The target is an XRE family transcriptional regulator from Bacillota.

Target sequence: MISYRPFYETLYKKNITEYALIFKHGIPANTIHRMKHGEAITTKTLDVLCNILDCPVSDIIEFVKSDS

Starting binder: SKLSEEMIDEIVEQILELVKFMDEEDTVEIMIDFGKENGLDVEMFRKIIRAVVEEGKKDPDEEKLKSLVRELMERLEKNN

Structure prediction before any mutation:
């Protein structure tokens, strides 16, 4: 499955909040809601987030092989 | 530590935007970051935001919600 754990670690390391992503950088609130609940996002969203956070895609998502 | 009228306008507008897509708990947690970024008392601000989120989901009237923020801010500061 695709995990957003790296995204939240990146936010913490760079001292950036979800509030700032929504209201300062213009990420749709629904996109942030989907990520919080493990739901899909587009590769366009990955492009935007990497530009805002100045990071590679691996700092936003990772693949986790284990089935629970 | 005090809310300006501009901040009150932003808080209400942003809460009404968030509640379109998020539940009350998620909306409160995101708006707490507004308080932290502006140096507000987190516990007092949490109380204000929770009340505004609850009322905003029932009645999304901006002017009514702004009045609620002003009332709660005044009440909570008097009790401190």
């Amino acid at each position: 499955m695709i995990s957003y754990r790296p995204f939240y670690e990146t936010l913490y390391k760079k001292n950036i909040t979800e509030y700032a992503l929504i209201f300062k950088h213009g990420i749709p609130a629904n996109t942030i809601h989907r990520m919080k609940h493990g739901e899909a996002i587009t590769t366009k969203t990955l492009d935007v987030l990497c530009n805002i956070l100045d990071c590679p895609v691996s700092d936003i998502i990772e693949f986790v092989k284990s089935d629970s | 530590s005090k809310l300006s009228e501009e901040m009150i306008d932003e808080i209400v507008e942003q809460i009404l935007e968030l509640v379109k897509f998020m539940d009350e708990e998620d909306t409160v947690e995101i708006m707490i970051d507004f308080g932290k970024e502006n140096g507000l008392d987190v516990e007092m601000f949490r109380k204000i935001i929770r009340a505004v989120v609850e009322e905003g989901k029932k009645d999304p009237d901006e002017e009514k919600l702004k009045s609620l923020v002003r009332e709660l801010m005044e009440r909570l500061e008097k009790n401190n």

All structures and binding effects here are computed, not measured.

Trial 1. The starting binder is the first template, the design to beat. Its Q14 hydrogen-bonds to target Y19 and rests against Y19 and F23, while its D33 touches target T17 and Y19. What does Q14Y/D33F do?

Prediction: Binding is weaker. Both rings keep the old neighbours, but position 14 loses its hydrogen bond and binder M31 leaves target Y19. Binder E37 gains a bond to that tyrosine, apparently too little to compensate.

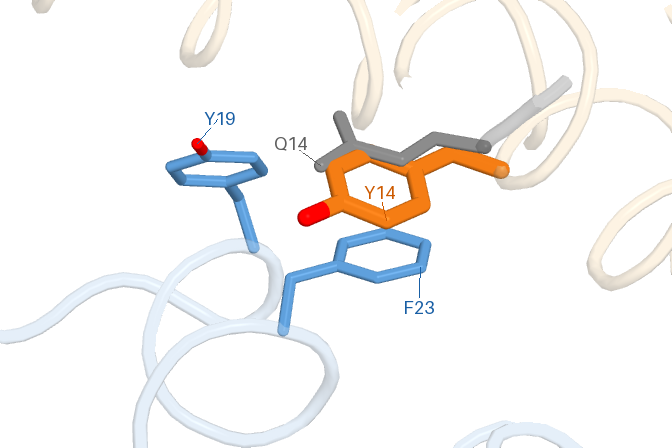
Q14Y beside target Y19 and F23, with the old side chain gray, the new one orange and target residues blue. In every panel, a dashed line is a polar contact in that particular model; the description keeps to bonds found in a majority of the models.

Trial 2. Binder L18 sits against target I22 and F23, and binder F34 against target Y19. How does L18F/F34R fare?

Prediction: It ranks far lower, with no reliable binding arrangement. Extra bulk at 18 or a charge at 34 may disrupt this hydrophobic patch.

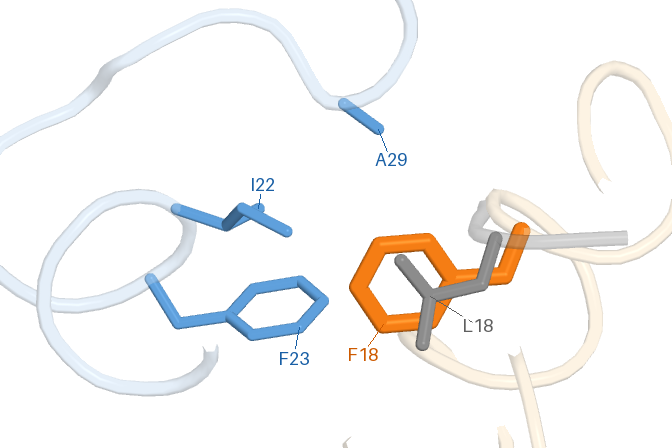
L18F overlaid on the template's pose, near target I22, F23 and A29.

Trial 3. Binder Q14, L18 and F34 together cover target Y19, I22 and F23. What follows from Q14L/L18K/F34L?

Prediction: Binding is much weaker, and the binder cannot be placed with confidence. Lysine among nonpolar groups is one suspect, but the swaps also remove a hydrogen-bonding group and an aromatic ring.

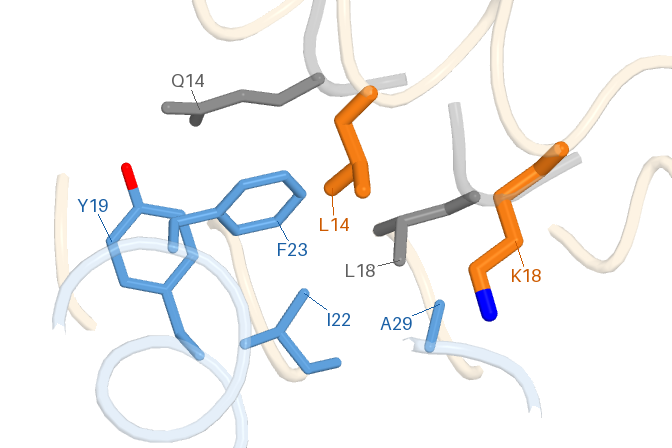
L18K and Q14L overlaid on the template's pose, near target Y19, I22, F23 and A29.

Trial 4. Binder Q14 bonds to target Y19, and binder D33 lies against target T17 and Y19. What about Q14F/D33Q?

Prediction: The variant ranks lower. Q33 gains hydrogen bonds to target E18 and the backbone of E18 and Y19, but F14 can only make nonpolar contact. Binder I30 and M31 each lose a contact, and binder E29 nears the like-charged target E18. These costs probably outweigh the new bonds.

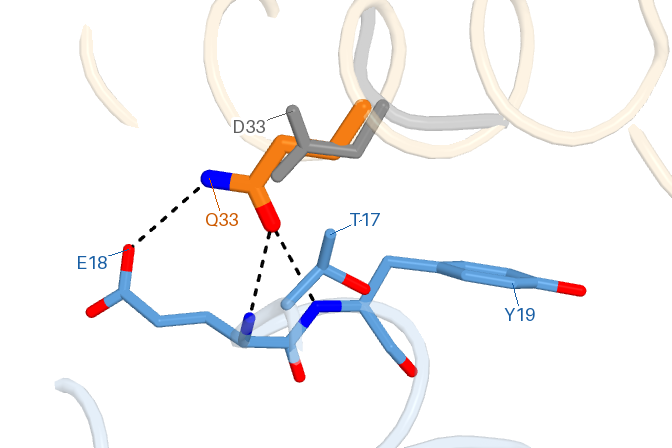
D33Q beside target T17, E18 and Y19.

Trial 5. Binder Q14 and F34 reach target Y19 from different helices. How does Q14M/F34L compare?

Prediction: Binding weakens greatly, and no dependable pose emerges. Both replacements are hydrophobic, so the tyrosine may need a polar partner or a ring as well.

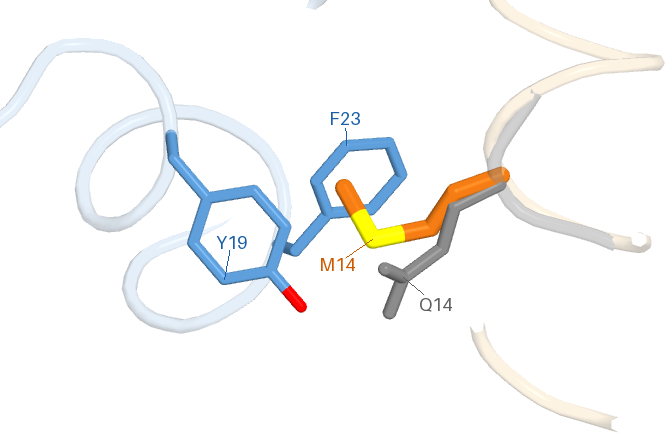
Q14M overlaid on the template's pose, near target Y19 and F23.

Trial 6. Binder Q14 touches target Y19 and F23, and binder I30 touches target Y19 and I22. Where does Q14N/I30M land?

Prediction: It ranks far lower. N14 still bonds to target Y19 but no longer nestles against it, M30 additionally reaches target E18, and binder M22 loses target I32. Binder E10 also bonds to the tyrosine, so hydrogen bonds there seem insufficient without a good fit.

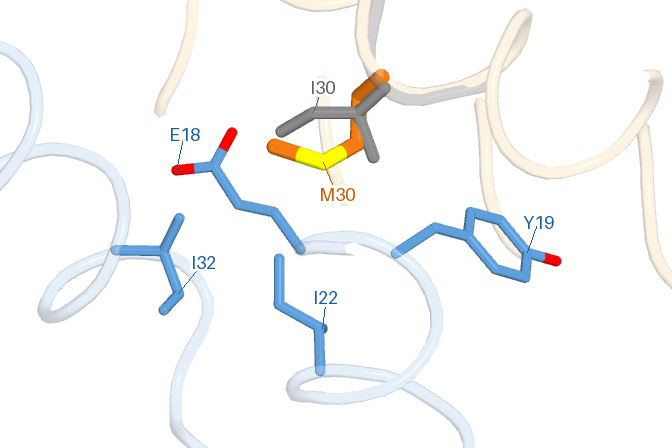
I30M beside target E18, Y19, I22 and I32.

Trial 7. Binder M22, in a loop, contacts target A29, I32 and H33. Binder D33 and E37 both touch target Y19. What does M22T/D33N/E37S do?

Prediction: Binding is far weaker, with the binder's placement uncertain. Threonine and serine may be too short to maintain the old contacts.

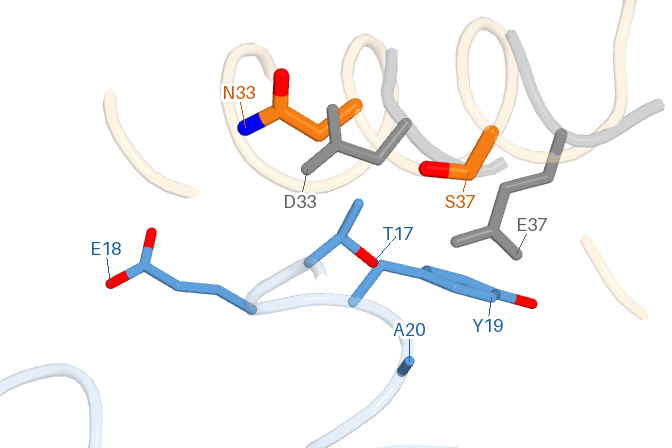
D33N and E37S overlaid on the template's pose, near target T17, E18, Y19 and A20.

Trial 8. Binder L18 meets target I22 and F23, and binder E37 meets target Y19. What comes of L18E/E37K?

Prediction: The ranking falls steeply, and no convincing complex forms. Burying a carboxylate against nonpolar residues is usually costly, though the charge reversal at 37 could also contribute.

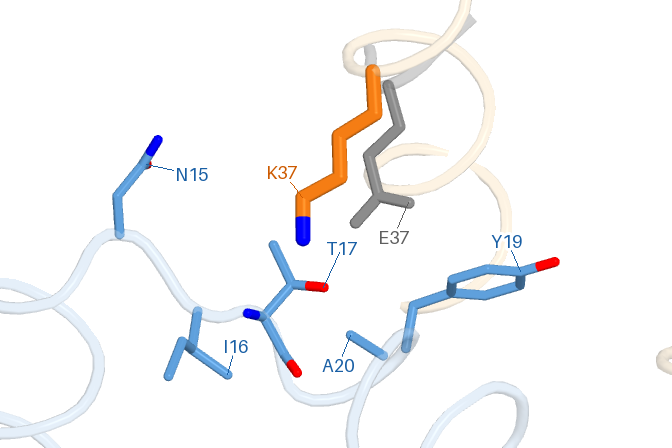
E37K overlaid on the template's pose, near target N15, I16, T17, Y19 and A20.

Trial 9. Binder M31 and D33 both border target Y19, and D33 also touches target T17. How does M31Q/D33S fare?

Prediction: It ranks much lower and lacks a trustworthy pose. A polar amide may replace methionine poorly beside the ring, but the two swaps cannot be separated.

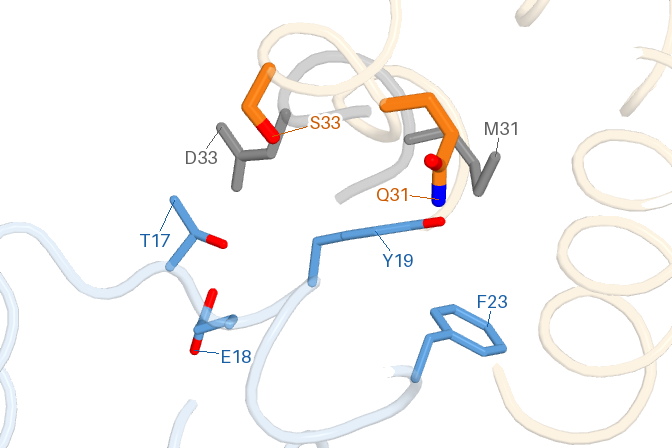
M31Q and D33S overlaid on the template's pose, near target T17, E18, Y19 and F23.

Trial 10. Binder Q14 bonds to target Y19 and touches F23, while binder D33 rests on target T17 and Y19. What does Q14H/D33G do?

Prediction: Binding is stronger, and this becomes the template. H14 retains the hydrogen bond and both neighbours, while G33 only grazes the target. Binder I30 gains target E18 and binder K36 gains target T17, although binder M22 loses target I32. Histidine offers a ring and a polar group together, and glycine may let the second helix settle closer. Either could account for the gain.

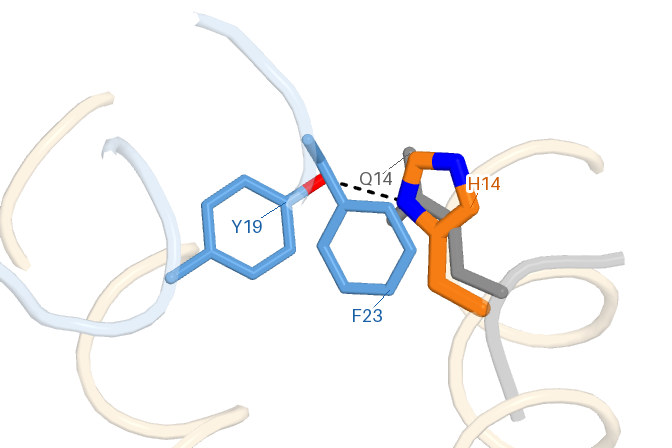
Q14H beside target Y19 and F23.

Trial 11. Binder L18 now touches target F23, and binder I30 touches target E18, Y19, I22 and K36. What about L18V/I30K?

Prediction: Binding is much weaker, with no well-defined arrangement. Valine shortens one hydrophobic contact, and lysine brings charge near target I22 and K36, so both are plausible causes.

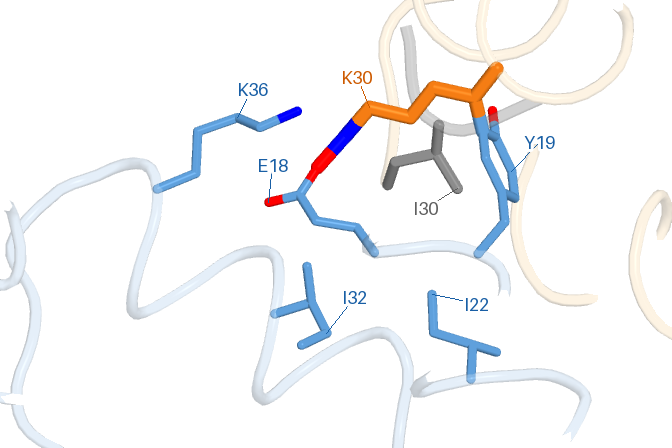
I30K beside target E18, Y19, I22, I32 and K36.

Trial 12. Binder F21 leans on target N30, while binder E29 has no lasting target contact. How does F21Q/E29D compare?

Prediction: It ranks higher and takes over as the template. Q21 hydrogen-bonds to the backbone of target N30, and D29 brushes target K36. Binder D26 gains a bond to target H33, while binder I30 loses target E18. The added polar contacts probably suit this polar stretch of target helix.

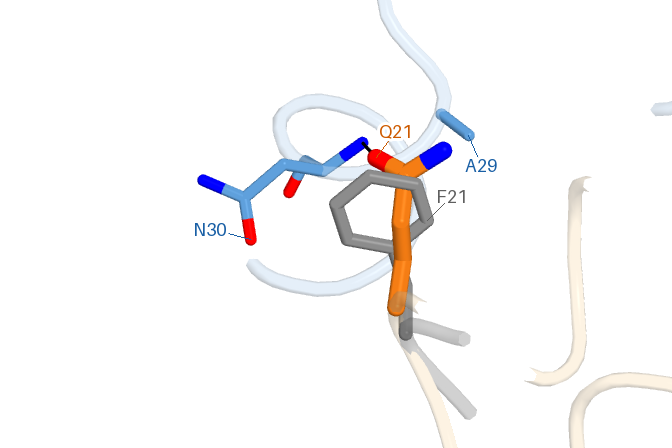
F21Q beside target A29 and N30.

Trial 13. In this template, binder E10 bonds to target Y19 and binder D29 lightly touches target K36. What follows from E10W/D29E?

Prediction: Binding weakens. Neither new residue holds a target contact, and binder D26 loses its bond to target H33. Those combined losses may explain the drop.

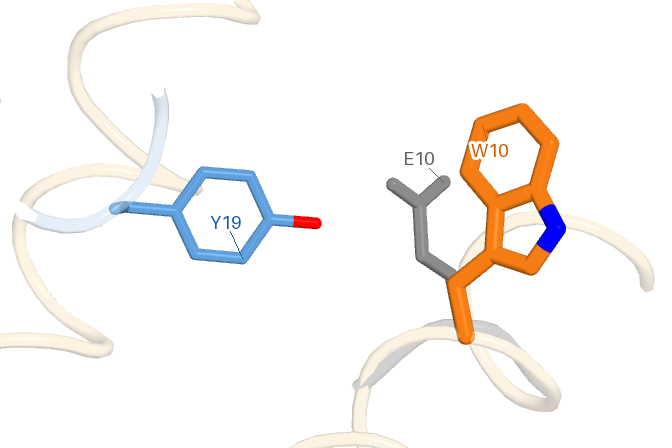
E10W shown with target Y19.

Trial 14. Binder E17 touches target F23, while binder E74 and K78, in the fourth helix, have no regular target contact. What does E17K/E74K/K78L do?

Prediction: The ranking is about the same, and the template stays. K17 only skims target F23, the other two remain off the interface, and binder I30 regains target E18. These positions appear to matter little.

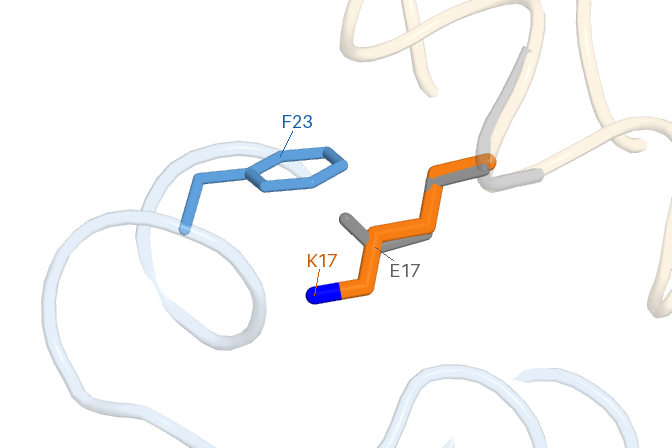
E17K beside target F23.

Trial 15. Binder D26 bonds to target H33 and H37 and touches target K36. Binder D9 and F45 make no persistent target contact. Where does D9S/D26E/F45M land?

Prediction: Binding is stronger, making this the new template. E26 keeps its predecessor's contacts and also lies against target H37. Binder Q21 gains target A29 and binder I30 gains target E18, while binder E10 loses its bond to target Y19. Glutamate's longer reach may help, although S9 and M45, still off the interface, could act through the fold.

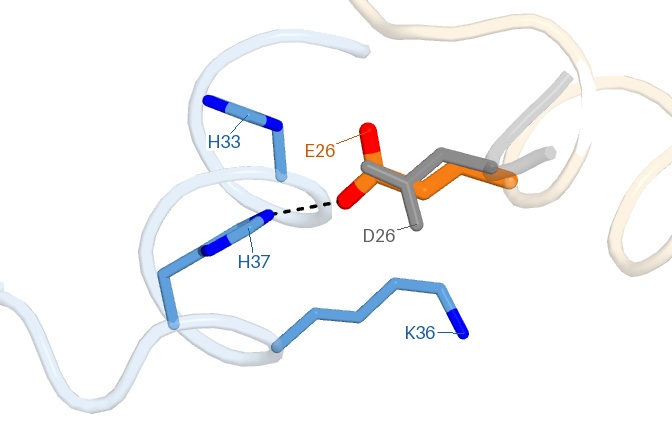
D26E beside target H33, K36 and H37.

Trial 16. Binder Q21 rests on target A29, and binder E37 now hydrogen-bonds to target T17. What comes of Q21A/E37M?

Prediction: It ranks far lower. A21 still touches target A29, and M37 lies against target Y19 and A20. However, the bond to target T17 disappears, as does binder K36's contact with it. Losing that polar anchor is a likely cause, though the smaller residue at 21 may share the blame.

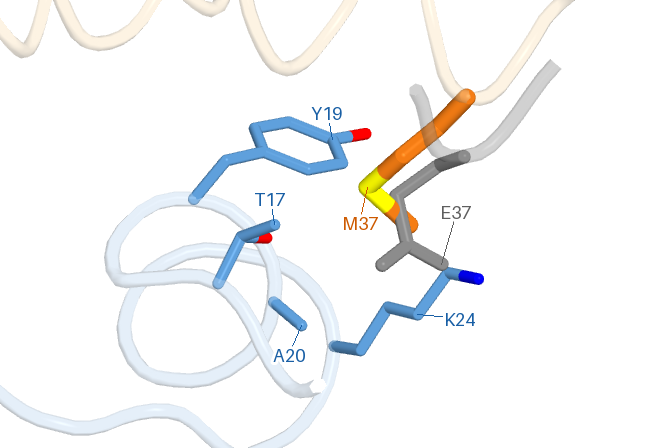
E37M beside target T17, Y19, A20 and K24.

The best design is the one from trial 15, carrying D9S/Q14H/F21Q/D26E/E29D/D33G/F45M. It ranks far higher than the start, and its interface is predicted with confidence.

Final binder: SKLSEEMISEIVEHILELVKQMDEEETVDIMIGFGKENGLDVEMMRKIIRAVVEEGKKDPDEEKLKSLVRELMERLEKNN

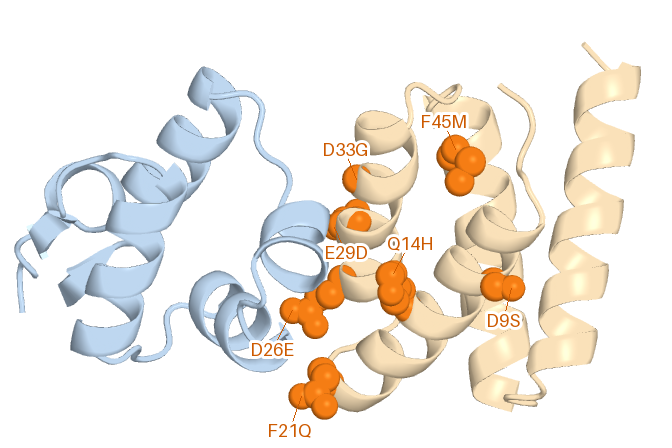
The final complex, with the target pale blue, the binder pale orange and side chains that differ from the start as orange spheres.

The predictions favor a binder that surrounds target Y19 and covers neighbouring I22 and F23. At binder position 14, they favor a side chain that both hydrogen-bonds and fits snugly, as histidine does. Hydrophobic L18, I30, M31 and F34 complete this patch, with tiny G33 alongside. On the target's other contacted helix, binder M22 covers A29 and H33, polar Q21 touches A29, and acidic E26 bonds to H33 and H37. Binder K36 and E37 hold target T17.

The predictions argue against charge at binder positions 18, 30 and 34, purely nonpolar residues at 14, and giving up E37. Every trial changes several residues, so these preferences are inferred from combinations.